Biochemist: The target is ribosomal silencing factor RsfS from Eubacteriales: MNEKELSKKITGALIDKKGVDIVEIHVGSLTTLADYFILATGTSDRHMQTLADSVEEKMDEVGIAPRNNEERKNTSWILLDYGDVVVNIFDEDSRKLYNLERLWADGDIVRIEELIKEHDN

The starting nanobody, numbered sequentially like the target, is: QVQLQESGGGLVQAGGSLRLSCAASGYTGSFAITGWYRQAPGKEREFVAAILDSGKTGYADSVKGRFTISRDNAKNTVYLQMNSLKPEDTAVYYCAAIDWRGSPNIYWGQGTQVTVSS

Predicted complex (target, then binder):
């Protein structure tokens, strides 16, 4: 499964659980960390956990576990490292504070509304 | 234990320049992002500038064209060159380093005061 297919499955899992402000950024030319960063905002600690669990469940269906295996101790920023795709789930305050989108502004940024139109459901 | 130490703050007249430094110690990996944030009295801490492991930089709109972030990997030090300073730049400036390989960790310095008089 290539990184674009991984990104699609992951963004679908975030959409399914009502992730807020879901953004996919192609960062392969900007950092050595990944090819895609996916950002999402959760509205509460529990919503953030639900988003993360949804992503893990969907990826587990295809036998892919995140590379990071530590417990989720940071309730303002959850990271799931799938190698070529890294998922970042923030609360609203952390999303604004870290402002990671400005660091990746030169990458190809796709917002969730564009992804929904492409999926036609 | 990761420690970040800022230096270079002080009092300067509007239009002047300062160069902030952030030296990192006690870290055995590489930071994905190193940057500067600031907090003015009565305001929330805000993003100023950051540099990625690739060397790519990003800036807040309020400082673009006036501030330049750079890194010296041999010294494990990040710099913020601040030119054309304004009274609105008055704040405590914090160095931050972000390691997100694995579980995300954010390390903060203790801050250095920058005061710009009119």
């Amino acid at each position: 499964m290539n990184e674009k297919e991984l990104s699609k499955k992951i963004t679908g899992a975030l959409i399914d659980k009502k992730g807020v402000d879901i953004v996919e950024i192609h960062v392969g030319s900007l950092t050595t960390l990944a090819d895609y960063f996916i950002l999402a905002t959760g509205t509460s600690d529990r919503h953030m956990q639900t988003l993360a669990d949804s992503v893990e469940e969907k990826m587990d269906e295809v036998g892919i576990a995140p590379r990071n295996n530590e417990e989720r101790k940071n309730t303002s920023w959850i990271l799931l490292d799938y190698g070529d795709v890294v998922v970042n789930i923030f609360d609203e305050d952390s999303r604004k504070l870290y402002n990671l989108e400005r660091l990746w502004a030169d990458g190809d940024i796709v917002r969730i509304e564009e992804l929904i139109k492409e999926h036609d459901n | 234990q990761v420690q970040l130490q800022e230096s270079g703050g002080g009092l300067v007249q509007a239009g002047g320049s300062l160069r902030l430094s952030c030296a990192a110690s006690g870290y055995t990996g590489s930071f994905a992002i190193t940057g500067w944030y600031r907090q003015a009295p009565g305001k929330e801490r805000e993003f100023v500038a950051a540099i990625l492991d690739s060397g790519k930089t990003g800036y807040a709109d309020s400082v673009k064209g006036r501030f330049t972030i750079s890194r010296d990997n041999a010294k494990n030090t990040v710099y913020l060159q601040m030119n054309s300073l304004k009274p609105e730049d008055t704040a405590v400036y914090y160095c931050a380093a972000i390691d997100w390989r694995g579980s995300p960790n954010i390390y903060w310095g203790q801050g250095t005061q920058v005061t710009v008089s009119s």

Structural biologist: All structures and binding outcomes here are computational estimates, and none has been measured.

Biochemist: What does P104L do in the nanobody's CDR3?

Structural biologist: It scores far above the start and becomes the baseline. With proline, the model cannot place the nanobody reliably. Leucine lies against the target's W77 and L79, and probably supplies a hydrophobic anchor on these strand residues.

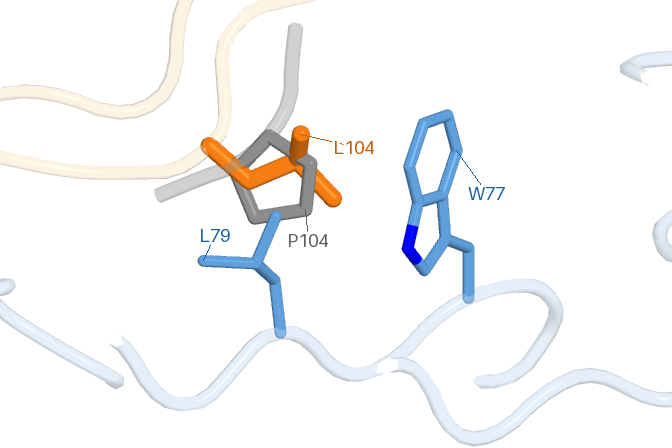
P104L beside target W77 and L79, with the old side chain gray, the new one orange and target residues blue. These views use one predicted model apiece and draw its polar contacts as dashes; the discussion ignores those that don't recur across predictions.

Biochemist: And K56H, in CDR2?

Structural biologist: It is predicted to strengthen binding and is carried forward. Lysine only grazes target L30, whereas histidine rests against both L30 and D106. A compact polar ring may suit this mixed surface. Framework Y37 also gains contact with target Y98.

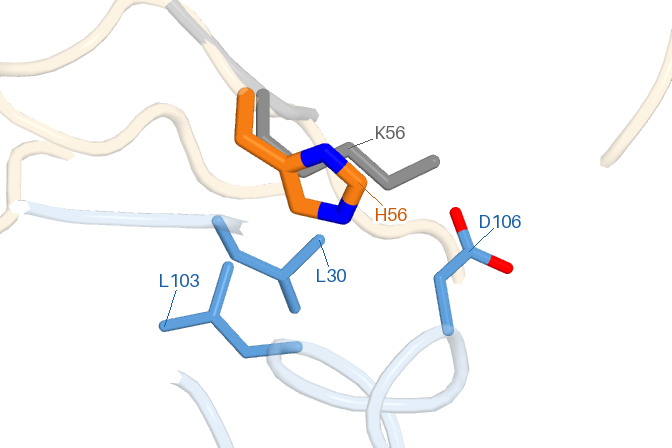
K56H with target L30, L103 and D106.

Biochemist: How does D53W/G58P/Y59H fare in the same loop?

Structural biologist: Far below the baseline. W53 keeps contact with target L33 but loses aspartate's hydrogen bond to T31. P58 meets target L103 and H59 forms a backbone hydrogen bond to R102, while the binder's A50 and L52 lose L103. With three replacements together, none can be singled out.

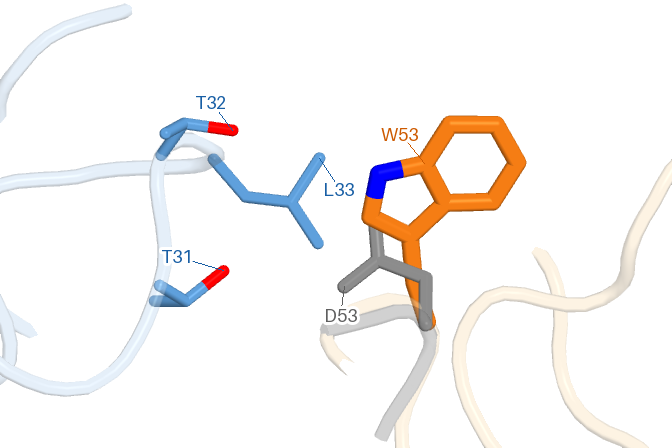
D53W with target T31, T32 and L33.

Biochemist: What about W100V in CDR3?

Structural biologist: The prediction is weaker binding. Tryptophan spans the target's L33, F37 and L79, while valine reaches only L79. It seems too small to cover this hydrophobic patch.

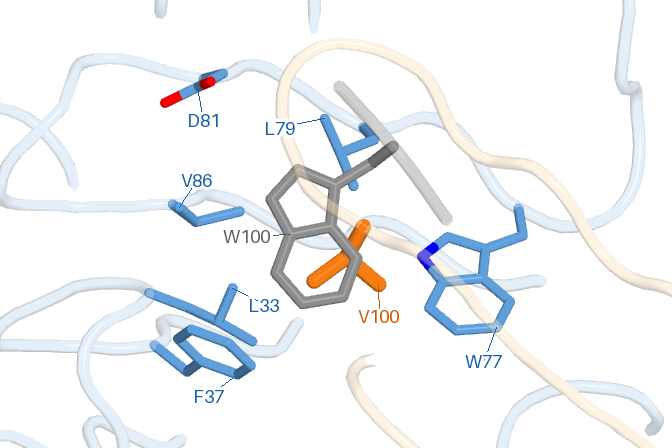
W100V with target L33, F37, W77, L79, D81 and V86.

Biochemist: Does S103T, also in CDR3, matter?

Structural biologist: It scores level with the baseline, so serine stays. Serine brushes the target's N69 and E70, and threonine sits more firmly against E70. An extra methyl group apparently adds little beside this polar loop.

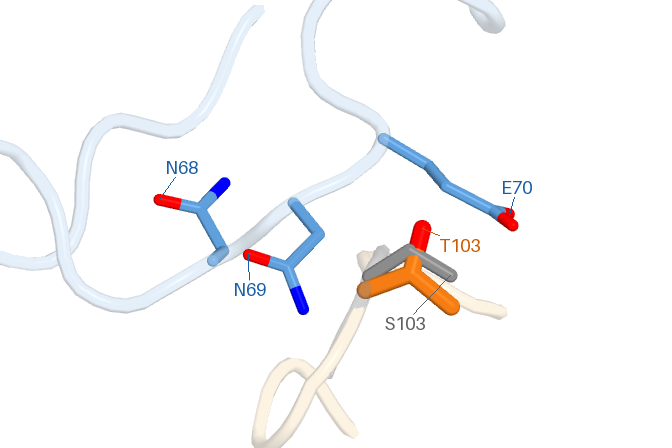
S103T with target N68, N69 and E70.

Biochemist: The next step is Y59L, in CDR2.

Structural biologist: Predicted binding is essentially unchanged, and tyrosine remains. Both residues merely skim target R102, so the aromatic ring seems to contribute little.

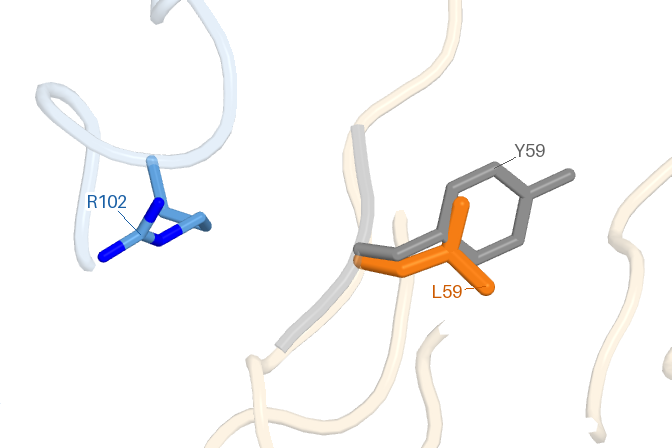
Y59L beside target R102.

Biochemist: What happens with L104D in CDR3?

Structural biologist: It is predicted to weaken binding greatly. Leucine's contacts with target W77 and L79 vanish, and aspartate finds no lasting partner. A carboxylate is costly to strip of water, which probably makes it a poor match for this nonpolar surface.

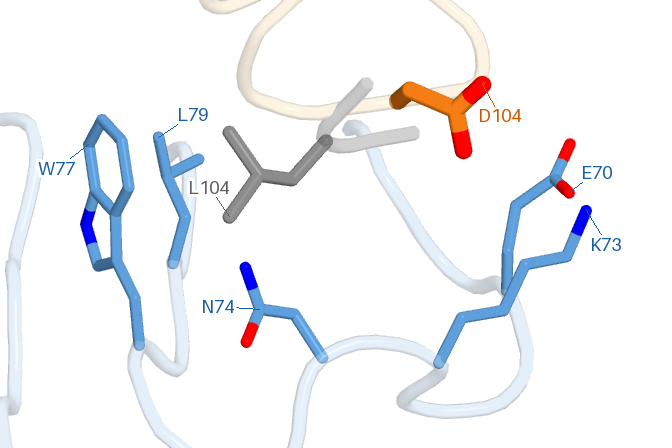
L104D with target E70, K73, N74, W77 and L79.

Biochemist: And I98W in that loop?

Structural biologist: It scores about the same, so isoleucine is kept. Either side chain lies against target W77 and Y98. The binder's W100 additionally reaches target V86, but the extra bulk brings no clear benefit.

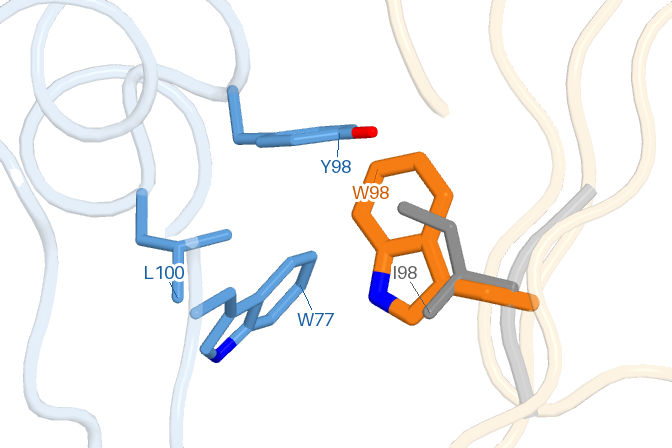
I98W with target W77, Y98 and L100.

Biochemist: Back in CDR2, what does Y59F do?

Structural biologist: It leaves predicted binding much as it is and is not adopted. Phenylalanine, like tyrosine, makes only glancing contact with target R102, suggesting that the hydroxyl is dispensable too.

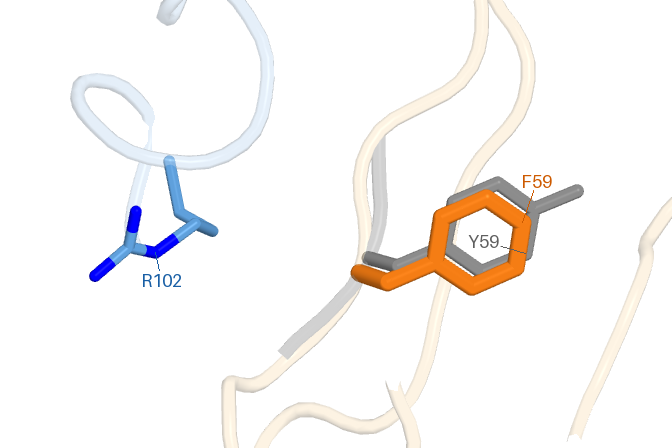
Y59F beside target R102.

Biochemist: How about I106H in CDR3?

Structural biologist: That scores below the baseline. Isoleucine nestles against target W77 and Y98, and histidine trades those contacts for a hydrogen bond to Y98. The bond apparently cannot repay the lost nonpolar contact.

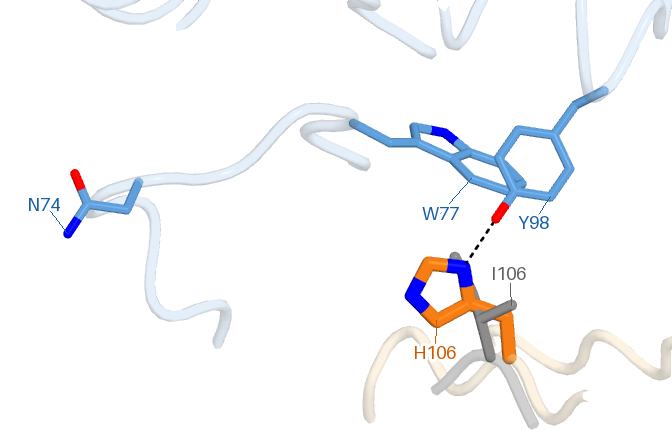
I106H with target N74, W77 and Y98.

Biochemist: What follows from W100G?

Structural biologist: Predicted binding weakens sharply, and the model no longer finds a dependable placement. Glycine has no side chain to cover target L33, F37 and L79, and may also loosen CDR3. Together with valine's result, this points to tryptophan as an anchor.

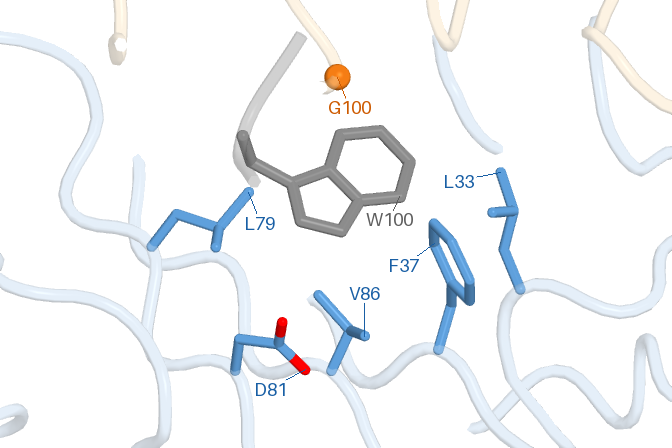
W100G laid onto the baseline's pose, with target L33, F37, L79, D81 and V86.

Biochemist: And L52Y in CDR2?

Structural biologist: It is expected to weaken binding. Tyrosine keeps leucine's contacts with target L103 and W104 and even adds a hydrogen bond to W104. The contacts don't explain the decline, though the ring may be too bulky here.

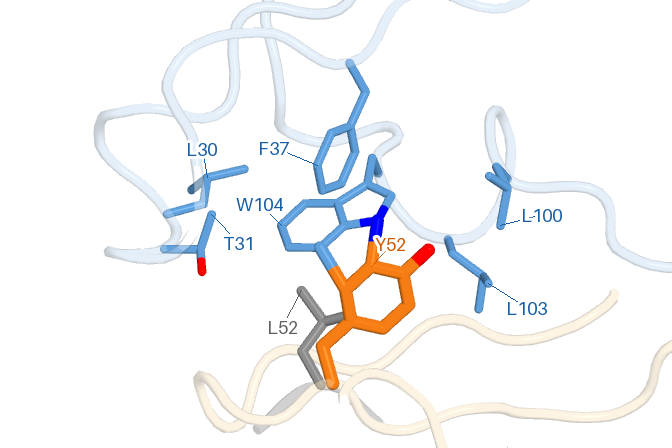
L52Y with target L30, T31, F37, L100, L103 and W104.

Biochemist: Where does G58L, further along CDR2, land?

Structural biologist: Far below the baseline. Glycine lightly touches target R102 and L103, while leucine presses against L103. Meanwhile framework Y37 loses target Y98 and framework F47 loses N99, despite some gains elsewhere. The added side chain may push the nanobody out of its seat.

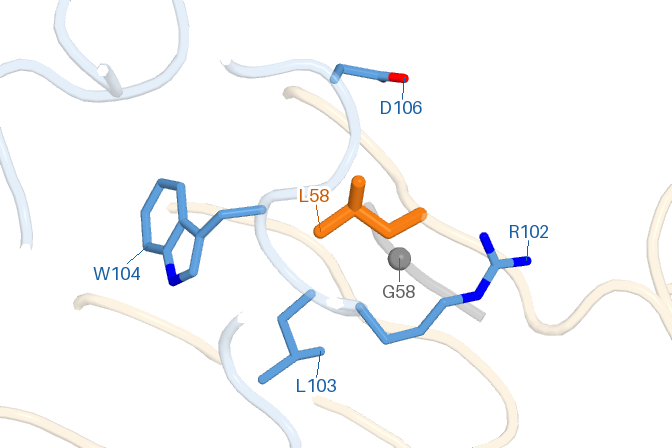
G58L with target R102, L103, W104 and D106.

Biochemist: What does H56R do in that loop?

Structural biologist: It is predicted to weaken binding. Arginine keeps target L30 but loses D106, despite their opposite charges, and the binder's D53 loses target L33. As with lysine, a long, flexible cation seems to fit less well than histidine's ring.

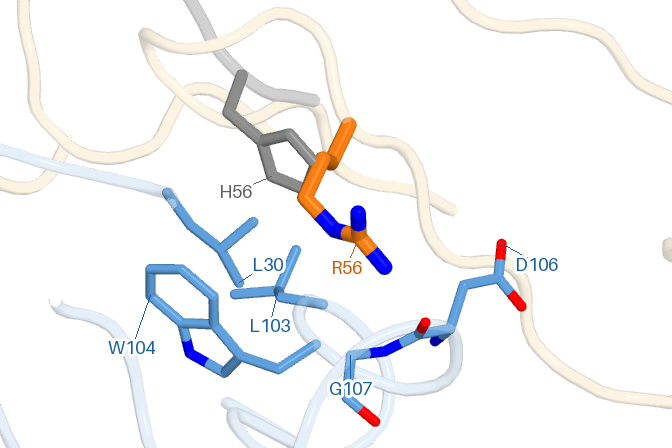
H56R with target L30, L103, W104, D106 and G107.

Biochemist: And L52V, also in CDR2?

Structural biologist: This scores far above the baseline and replaces it. Valine retains target L103 and W104, while the binder's A32, F47 and S54 gain contacts with target L33, L103 and T31, respectively. A smaller side chain may let the surrounding residues settle closer, which would also fit tyrosine's result.

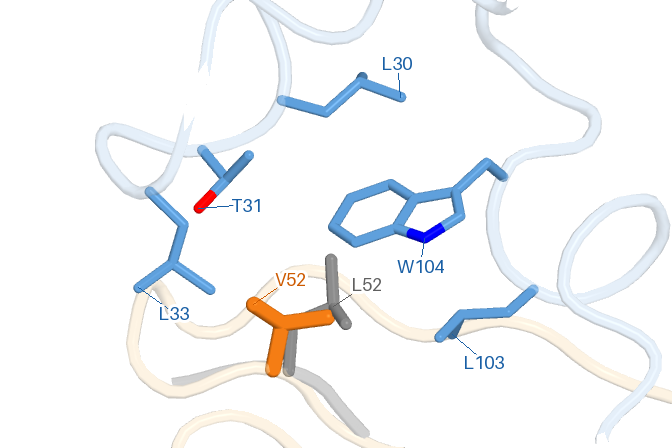
L52V with target L30, T31, L33, L103 and W104.

Biochemist: How does T57A/D99T/I106V compare?

Structural biologist: It is predicted to strengthen binding, and all three are kept. In CDR2, position 57 still just grazes target L103. In CDR3, position 99 has no stable target contact before or after, and V106 preserves isoleucine's contacts with W77 and Y98. The binder's V52 gains target L33, but F47, A50 and S54 each lose a contact. These shifts don't clearly explain the gain, and no single replacement can take the credit.

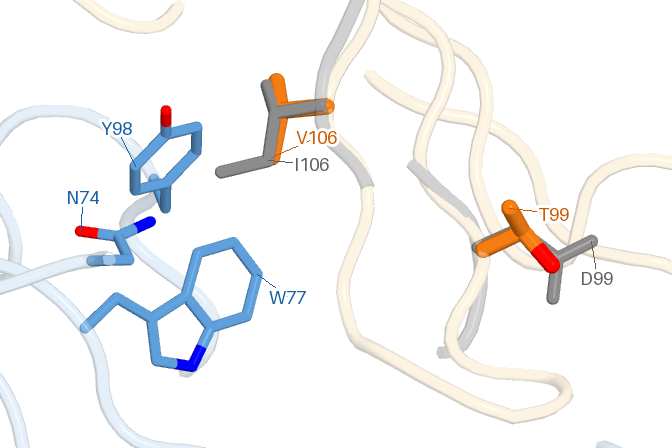
I106V and D99T with target N74, W77 and Y98.

Biochemist: Which design is best overall?

Structural biologist: The one carrying L52V/K56H/T57A/D99T/P104L/I106V, which scores far above the start and has a confidently modelled interface: QVQLQESGGGLVQAGGSLRLSCAASGYTGSFAITGWYRQAPGKEREFVAAIVDSGHAGYADSVKGRFTISRDNAKNTVYLQMNSLKPEDTAVYYCAAITWRGSLNVYWGQGTQVTVSS

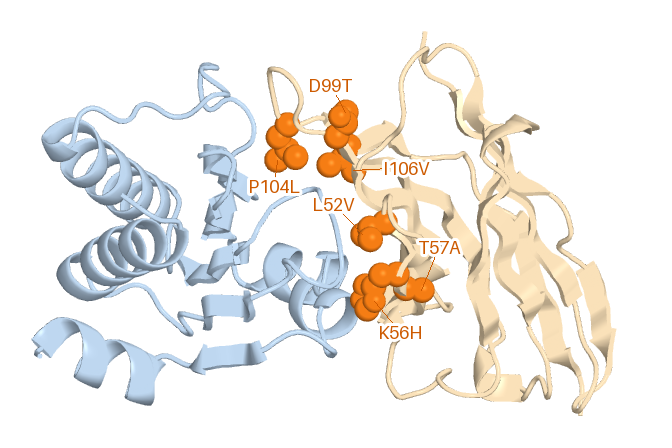
The whole final complex, with the target pale blue, the binder pale orange and side chains that differ from the start as orange spheres.

Biochemist: So what does this target want from a binder?

Structural biologist: The predictions favor hydrophobic coverage from CDR3: a large aromatic at 100 over the target's L33, F37 and L79, leucine at 104 against W77 and L79, and nonpolar residues at 98 and 106 against W77 and Y98.

In CDR2 they favor a close fit around target L103, with a small hydrophobe at 52, histidine at 56 and glycine at 58. In the final model, the binder's D53 and S54 hydrogen-bond to the target's L30–T32 loop. Framework Y37, R45 and W108 lie against the target's L97–Y98 stretch, and framework D61 forms a salt bridge with target R102, though these framework positions are untested.

Binder positions 59 and 103 tolerate the single replacements tried. The predictions argue against shrinking 100, proline or aspartate at 104, histidine at 106, bulk at 52 or 58, and long cations at 56.